The binder, a nanobody, covers a largely hydrophobic surface of an SCP2 domain-containing protein, where methionines and a phenylalanine project from helices beside a short strand.

Target: MNAKEKLRALVEKMNREPAHIAEEKDRVFQFDLKESGSIQVQFKDGKAYMIEEATEEPNVTLKMNDESFIKMLNDDLNTTMAFMSGKLKVDGSMGLAMKLQQLVKEYKEVS

Starting nanobody: QVQLQESGGGLVQAGGSLRLSCATSTHLSSLLGMAWFRQAPGKEREFVAVLVWILDATDYANSVKNRFTISRDNAKNTVYLQMNSLKPEDTAVYYCAALDKGLPPRAPSTYDNWGQGTQVTVSS

Numbering runs sequentially along each chain, with no antibody scheme. The nanobody's CDR2 loop lies over the target's helical Thr80, Phe83, Met84, Met94 and Met98, while CDR3 also reaches the strand at Lys89 and Val90. Every structure here, and every gain or loss, is a computational estimate rather than a measurement. Substitutions are always in the nanobody, and each mutant is built from and compared with the incumbent, the best design so far.

## Mutant 1

What does Gly102→Pro + Leu103→Val + Arg106→Tyr do in CDR3?

Prediction: The combination is strongly deleterious, and no reliable complex is modelled. Gly102 makes a backbone-to-backbone hydrogen bond with the target's Val90, while Leu103 and Arg106 only graze the target. Proline lacks an amide hydrogen and restricts the backbone, so it may disrupt that pairing, though the other substitutions could also be responsible.

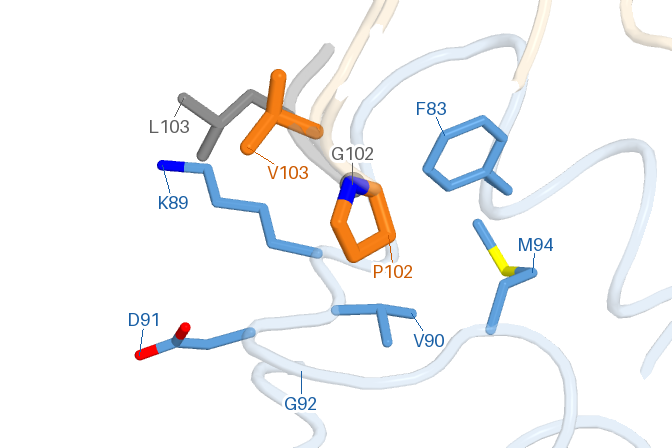
Gly102→Pro + Leu103→Val laid onto the incumbent's pose near target Phe83, Lys89 and Val90, with old side chains gray, new ones orange and target residues blue. Here and below, any dashes link polar atoms that lie close in one sampled model; the discussion ignores those that don't recur across predictions.

## Mutant 2

How does Leu99→Met fare, earlier in CDR3?

Prediction: The effect is negative. Leu99 has no consistent contact with the target, whereas the longer, flexible methionine reaches its Phe83. That looks chemically suitable, so the contacts do not explain the decline.

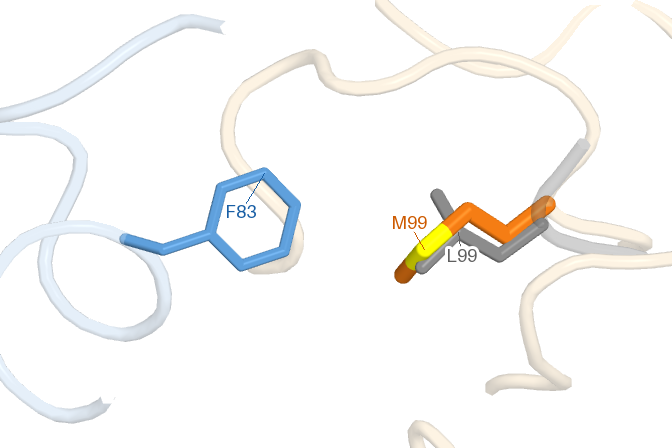
Leu99→Met beside target Phe83.

## Mutant 3

What follows from Val50→Tyr + Ile54→Lys + Arg106→Leu?

Prediction: The effect is strongly negative, leaving the binding mode uncertain. Val50 and Arg106 only brush the target's Met84, but Ile54 in CDR2 rests against its Met94 and Met98. A charge among those methionines is a plausible cost, although it is not tested alone.

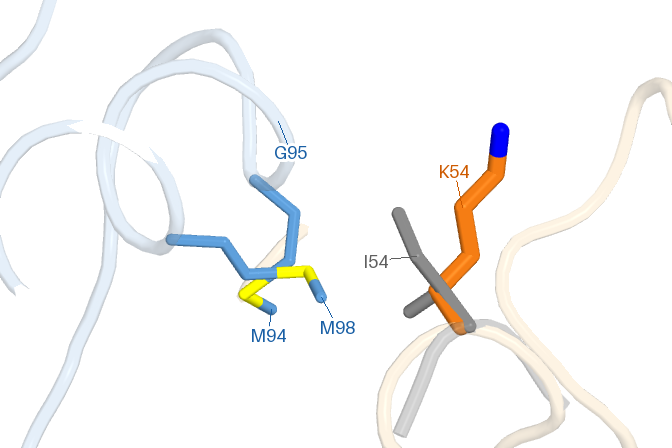
Ile54→Lys laid onto the incumbent's pose near target Met94, Gly95 and Met98.

## Mutant 4

How does the nanobody respond to Ala57→Tyr + Gly102→Asn + Pro104→Lys?

Prediction: This set is highly deleterious, with no dependable placement on the target. In the incumbent, Ala57 touches the target's Met84, Gly102 bonds to Val90, and Pro104 lies against Gly86 and Lys89. Tyrosine may crowd the first site, and the new lysine may loosen the loop or repel Lys89.

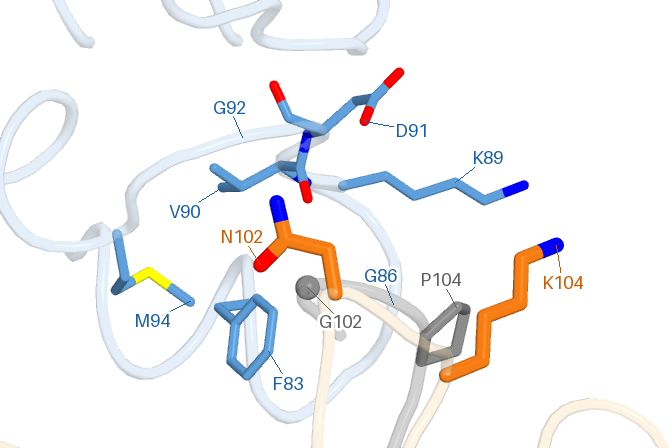
Gly102→Asn + Pro104→Lys laid onto the incumbent's pose near target Gly86, Lys89 and Val90.

## Mutant 5

What comes of Ile54→Pro + Leu55→Ile + Gly102→Asp?

Prediction: A large negative effect results, and the complex cannot be modelled with confidence. Ile54 and Leu55 together cover the target's Thr80, Phe83, Met94 and Met98. Proline and a differently branched side chain could distort this CDR2 pair, while Asp102 brings a charge near hydrophobic target residues.

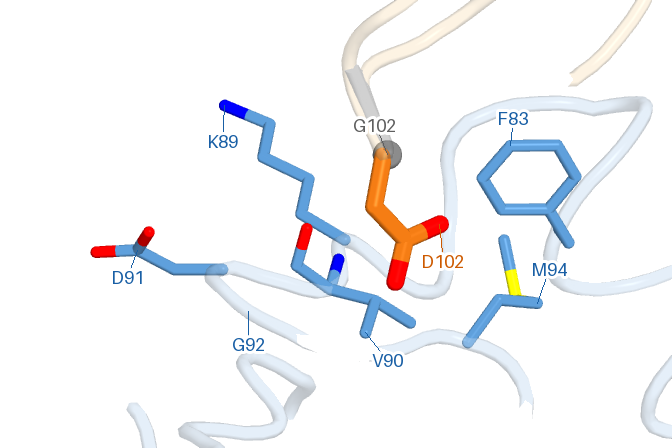
Gly102→Asp laid onto the incumbent's pose near target Phe83, Val90, Asp91 and Met94.

## Mutant 6

What is the effect of Pro105→Ile in CDR3?

Prediction: It is strongly deleterious by itself, and no credible pose remains. Pro105 nestles against the target's Phe83 and Met84. Since isoleucine is also hydrophobic, the likely loss is the ring's compact shape or its restraint on the loop.

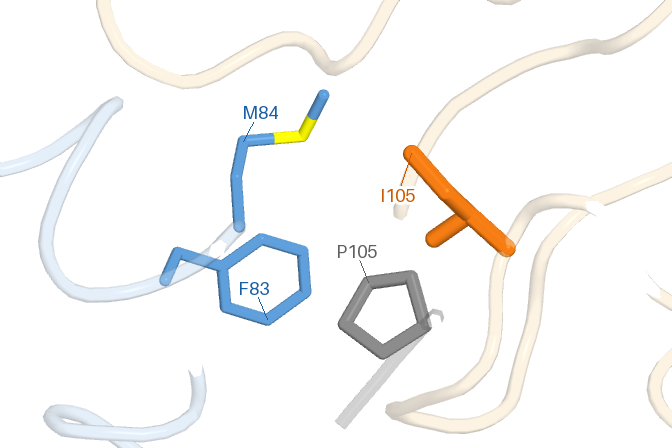
Pro105→Ile beside target Phe83 and Met84.

## Mutant 7

Where does Leu103→Gly leave the design?

Prediction: The effect is sharply negative. Leu103 only skims the target's Phe83 and Lys89. Glycine keeps the faint Phe83 contact, and the nanobody's Leu55 gains one with target Met94. Such small shifts hardly account for the result, but glycine may make CDR3 too flexible.

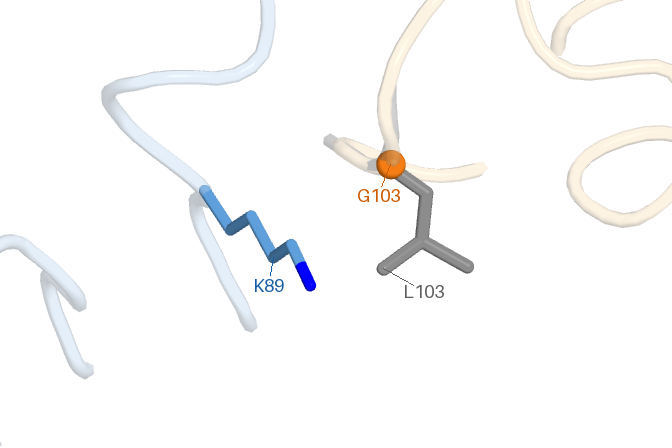
Leu103→Gly beside target Lys89.

## Mutant 8

What happens with Gly102→Phe + Leu103→Val + Pro104→Tyr?

Prediction: The trio is deleterious. Phe102 keeps the backbone bond and lies against the target's Phe83, Val90 and Met94. Val103 meets Lys89, while Tyr104 touches Met84, Ser85 and Gly86 without proline's Lys89 contact. Target Met94 gains Leu55 as a partner but loses Leu32 and Ile54. Removing the proline may outweigh the added packing, but these effects cannot be separated.

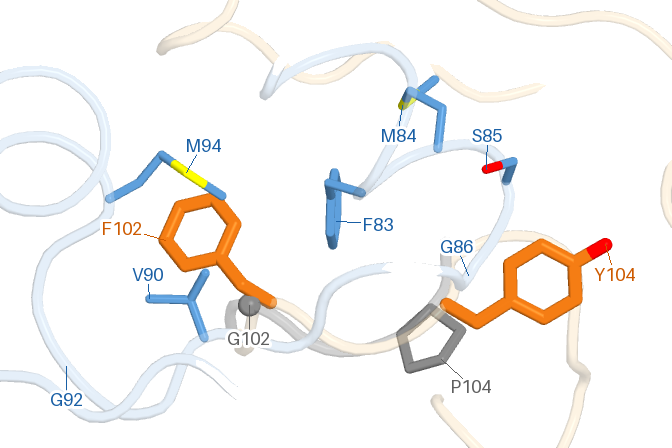
Gly102→Phe + Pro104→Tyr among target Phe83, Met84, Gly86, Val90 and Met94.

## Mutant 9

What does Arg106→Asn do on its own?

Prediction: It is severely deleterious, and the nanobody has no well-defined position on the target. Arg106 makes only glancing contact with the target's Met84, so the interface offers little explanation. The arginine may instead support the shape of CDR3.

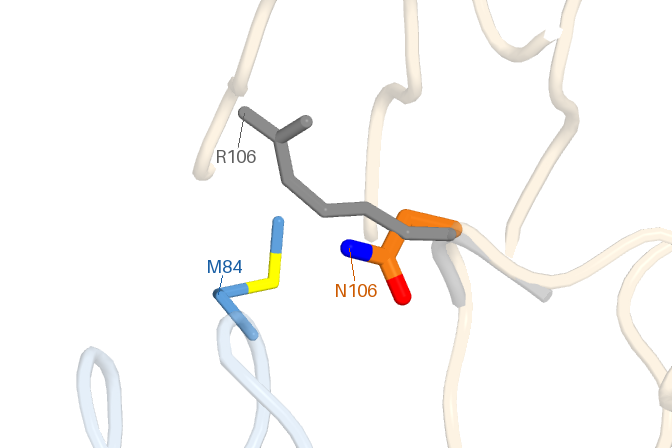
Arg106→Asn laid onto the incumbent's pose near target Met84.

## Mutant 10

How does Gly102→Trp fare?

Prediction: The substitution is beneficial, and this mutant becomes the incumbent. Trp102 retains the backbone bond to the target's Val90 and sets its broad ring against Phe83, Val90 and Met94. The nanobody's Leu32 and Ile54 lose touch with Met94, and its Val52 with Phe83. Tryptophan apparently covers this hydrophobic patch well enough to repay those losses.

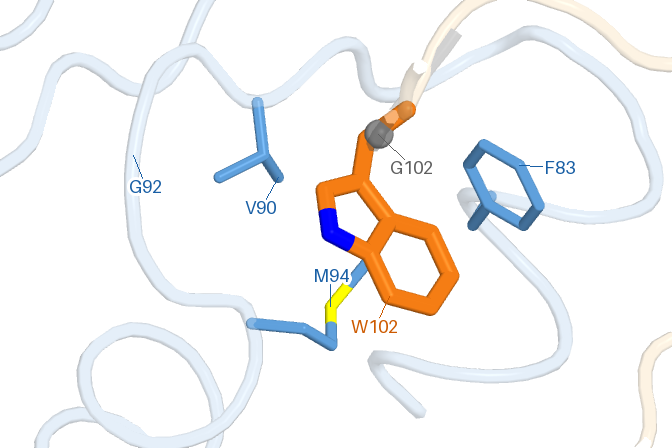
Gly102→Trp among target Phe83, Val90, Gly92 and Met94.

## Mutant 11

With Trp102 in place, what follows from Leu103→Tyr?

Prediction: The effect is positive, so Tyr103 is carried forward. Leucine in this background leans on the target's Lys89. Tyrosine keeps that contact, extends to Asp91, and hydrogen-bonds to Lys63 and Asp91. A ring with a polar tip seems suited to this charged edge of the site.

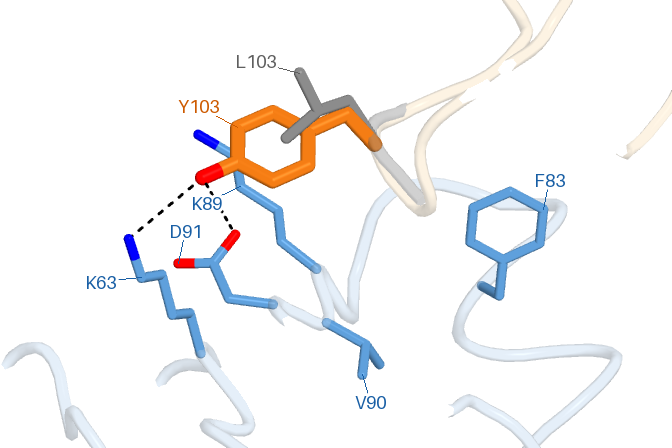
Leu103→Tyr near target Lys63, Lys89 and Asp91.

## Mutant 12

What comes of Leu55→Lys + Asp59→Val + Tyr103→Val?

Prediction: Together they are strongly deleterious, and no trustworthy complex emerges. Lysine puts a charge where Leu55 meets the target's Thr80 and Phe83, and Val103 cannot make tyrosine's hydrogen bonds. Either could be costly, as could replacing Asp59, though it scarcely reaches target Met84.

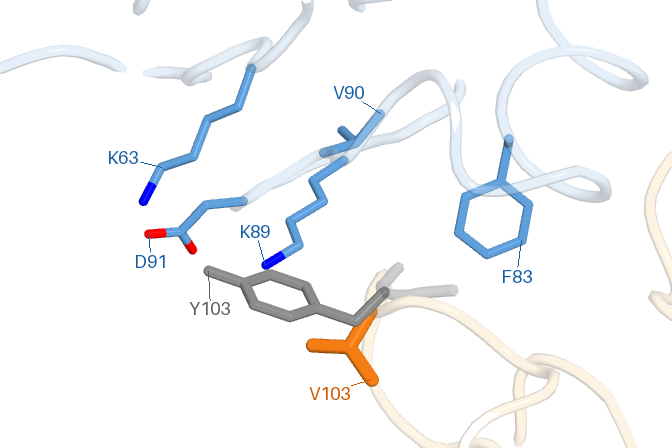
Tyr103→Val near target Lys63, Lys89 and Asp91.

## Mutant 13

How does the design respond to Val52→Ser in CDR2?

Prediction: The effect is large and negative. Val52 sits against the target's Met84, whereas the smaller, polar serine makes no lasting contact. Tyr103 also loses its hydrogen bond to target Lys63, suggesting that a missing hydrophobic support can unsettle the other loop.

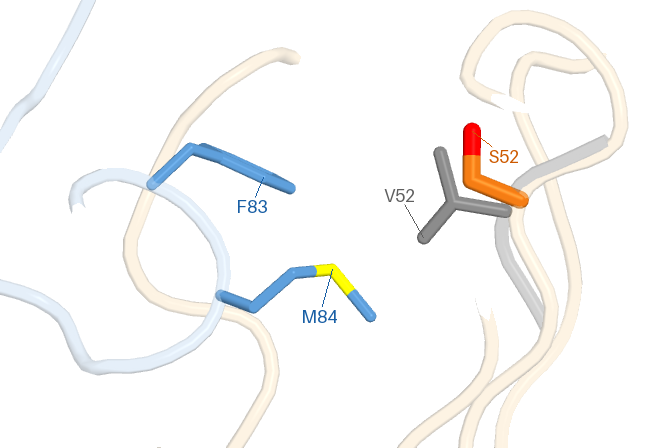
Val52→Ser beside target Phe83 and Met84.

## Mutant 14

What is the effect of Leu32→Phe + Leu99→Met + Tyr103→Leu?

Prediction: The combination is beneficial and becomes the new incumbent. Position 32, in CDR1, has no persistent target contact before or after. Met99 settles against the target's Phe83, and Leu103 keeps Lys89 but gives up tyrosine's hydrogen bonds. In CDR2, Ile54 gains target Met94 and Met98, and Leu55 gains Met94.

Broader hydrophobic packing may explain the gain, but no one substitution can be credited. Leu99→Met alone was deleterious in the starting design, so its effect may depend on its neighbours.

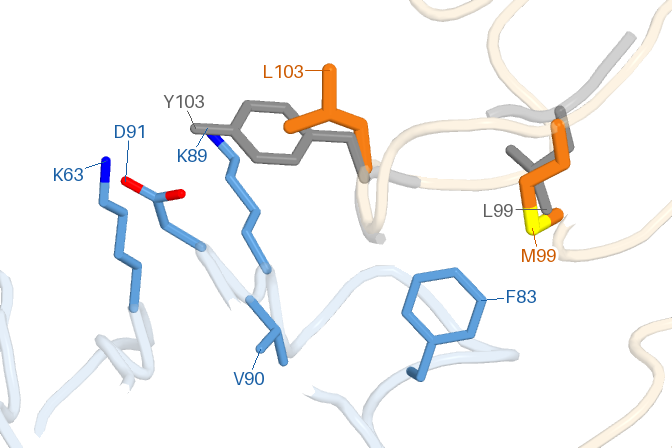
Tyr103→Leu + Leu99→Met near target Lys63, Phe83, Lys89 and Asp91.

## Mutant 15

What does Trp102→Gly do in this background?

Prediction: It is strongly deleterious. The backbone bond to the target's Val90 survives, but the ring's packing against Phe83, Val90 and Met94 disappears, along with a hydrogen bond to the Gly92 backbone. Phe32 now reaches target Met94 and Val52 reaches Phe83, while Ile54 loses Met98. These shifts apparently cannot replace the tryptophan side chain.

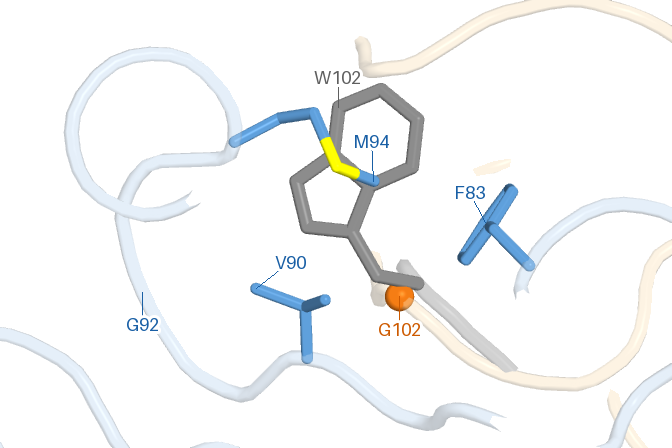
Trp102→Gly among target Phe83, Val90, Gly92 and Met94.

## Mutant 16

What happens with Leu55→Ala?

Prediction: The effect is heavily negative, with no convincing bound arrangement. Leu55 spans the target's Thr80, Phe83, Met94 and Met98. Alanine is nonpolar too, but probably too short to fill the space between them.

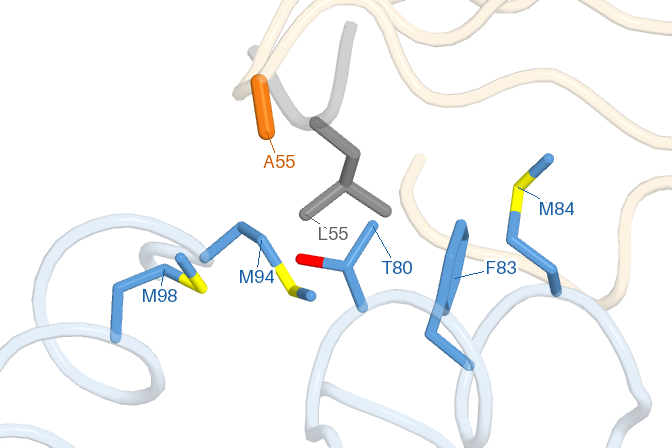
Leu55→Ala among target Thr80, Phe83, Met94 and Met98.

## Mutant 17

How does Val52→Met + Leu55→Asn + Asp59→Asn fare?

Prediction: This CDR2 set is highly deleterious, and its pose is unresolved. Asparagine is close to leucine in size, but its amide probably suits Leu55's hydrophobic surroundings poorly. The longer Met52 could crowd the target's Met84, which Asp59 only brushes. The individual costs are unknown.

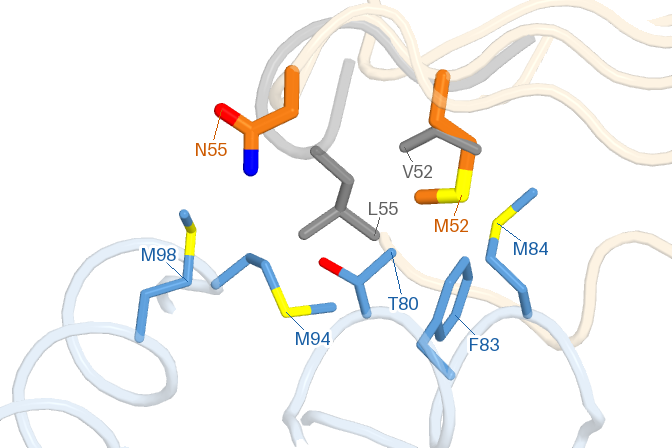
Leu55→Asn + Val52→Met laid onto the incumbent's pose near target Thr80, Phe83, Met84, Met94 and Met98.

## Mutant 18

What follows from Trp102→Phe + Leu103→Met + Pro104→His?

Prediction: A large negative effect follows. Phe102 keeps tryptophan's packing partners and the backbone bond to the target's Val90, but lacks a ring NH and loses the Gly92 hydrogen bond. Met103 still touches target Lys89, whereas His104 retains only Gly86. Val52 gains target Phe83, and Ile54 loses Met98. The lost hydrogen bond and lost proline are both plausible causes.

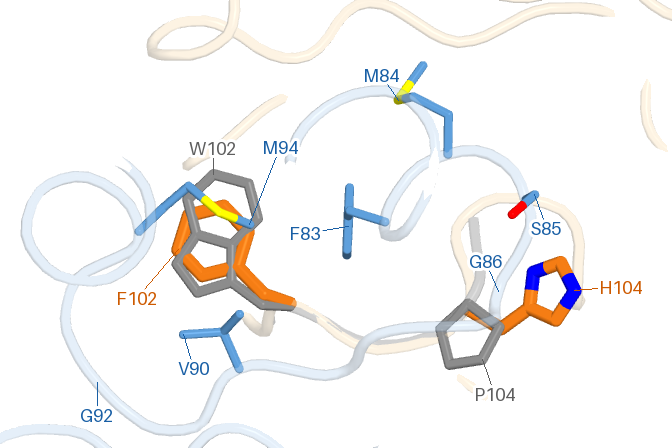
Trp102→Phe + Pro104→His among target Phe83, Gly86, Val90, Gly92 and Met94.

## What this target wants

The best design overall is mutant 14, which differs from the start by Leu32→Phe + Leu99→Met + Gly102→Trp. It is predicted to be a large improvement, with a confidently modelled interface.

Final nanobody: QVQLQESGGGLVQAGGSLRLSCATSTHLSSLFGMAWFRQAPGKEREFVAVLVWILDATDYANSVKNRFTISRDNAKNTVYLQMNSLKPEDTAVYYCAAMDKWLPPRAPSTYDNWGQGTQVTVSS

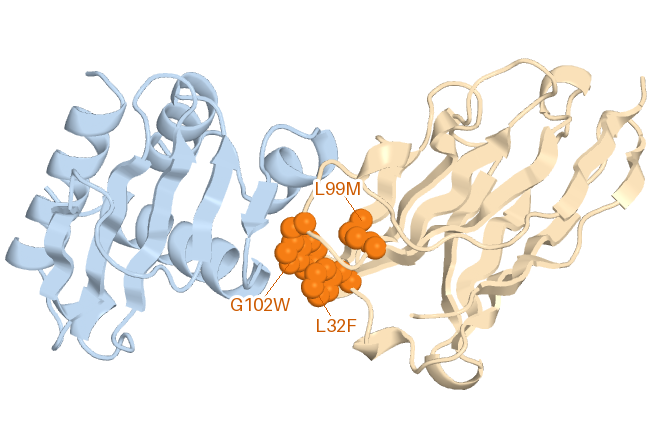
The whole final complex, with the target pale blue, the nanobody pale orange and side chains that differ from the start as orange spheres.

The predictions favor hydrophobic cover for the target's Phe83, Met84, Met94 and Met98. In CDR3, they favor tryptophan at 102, which joins broad packing to hydrogen bonds with the target backbone at Val90 and Gly92. Pro105 fits against Phe83 and Met84, and Pro104 appears worth keeping, although it is only replaced in combinations. Position 103 takes leucine or tyrosine beside the target's Lys89, depending on context, and Met99 is favored only in company.

In CDR2, the predictions favor branched hydrophobic side chains: Val52 on the target's Met84, and Ile54 and Leu55 on Met94 and Met98, with small Ala57 also beside Met84. They argue against shrinking positions 52, 55, 102 or 103 to serine, alanine or glycine and, less directly, against charged or polar groups at 54 and 55. They also discourage replacing Pro105 or Arg106, even though the arginine has so little contact with the target.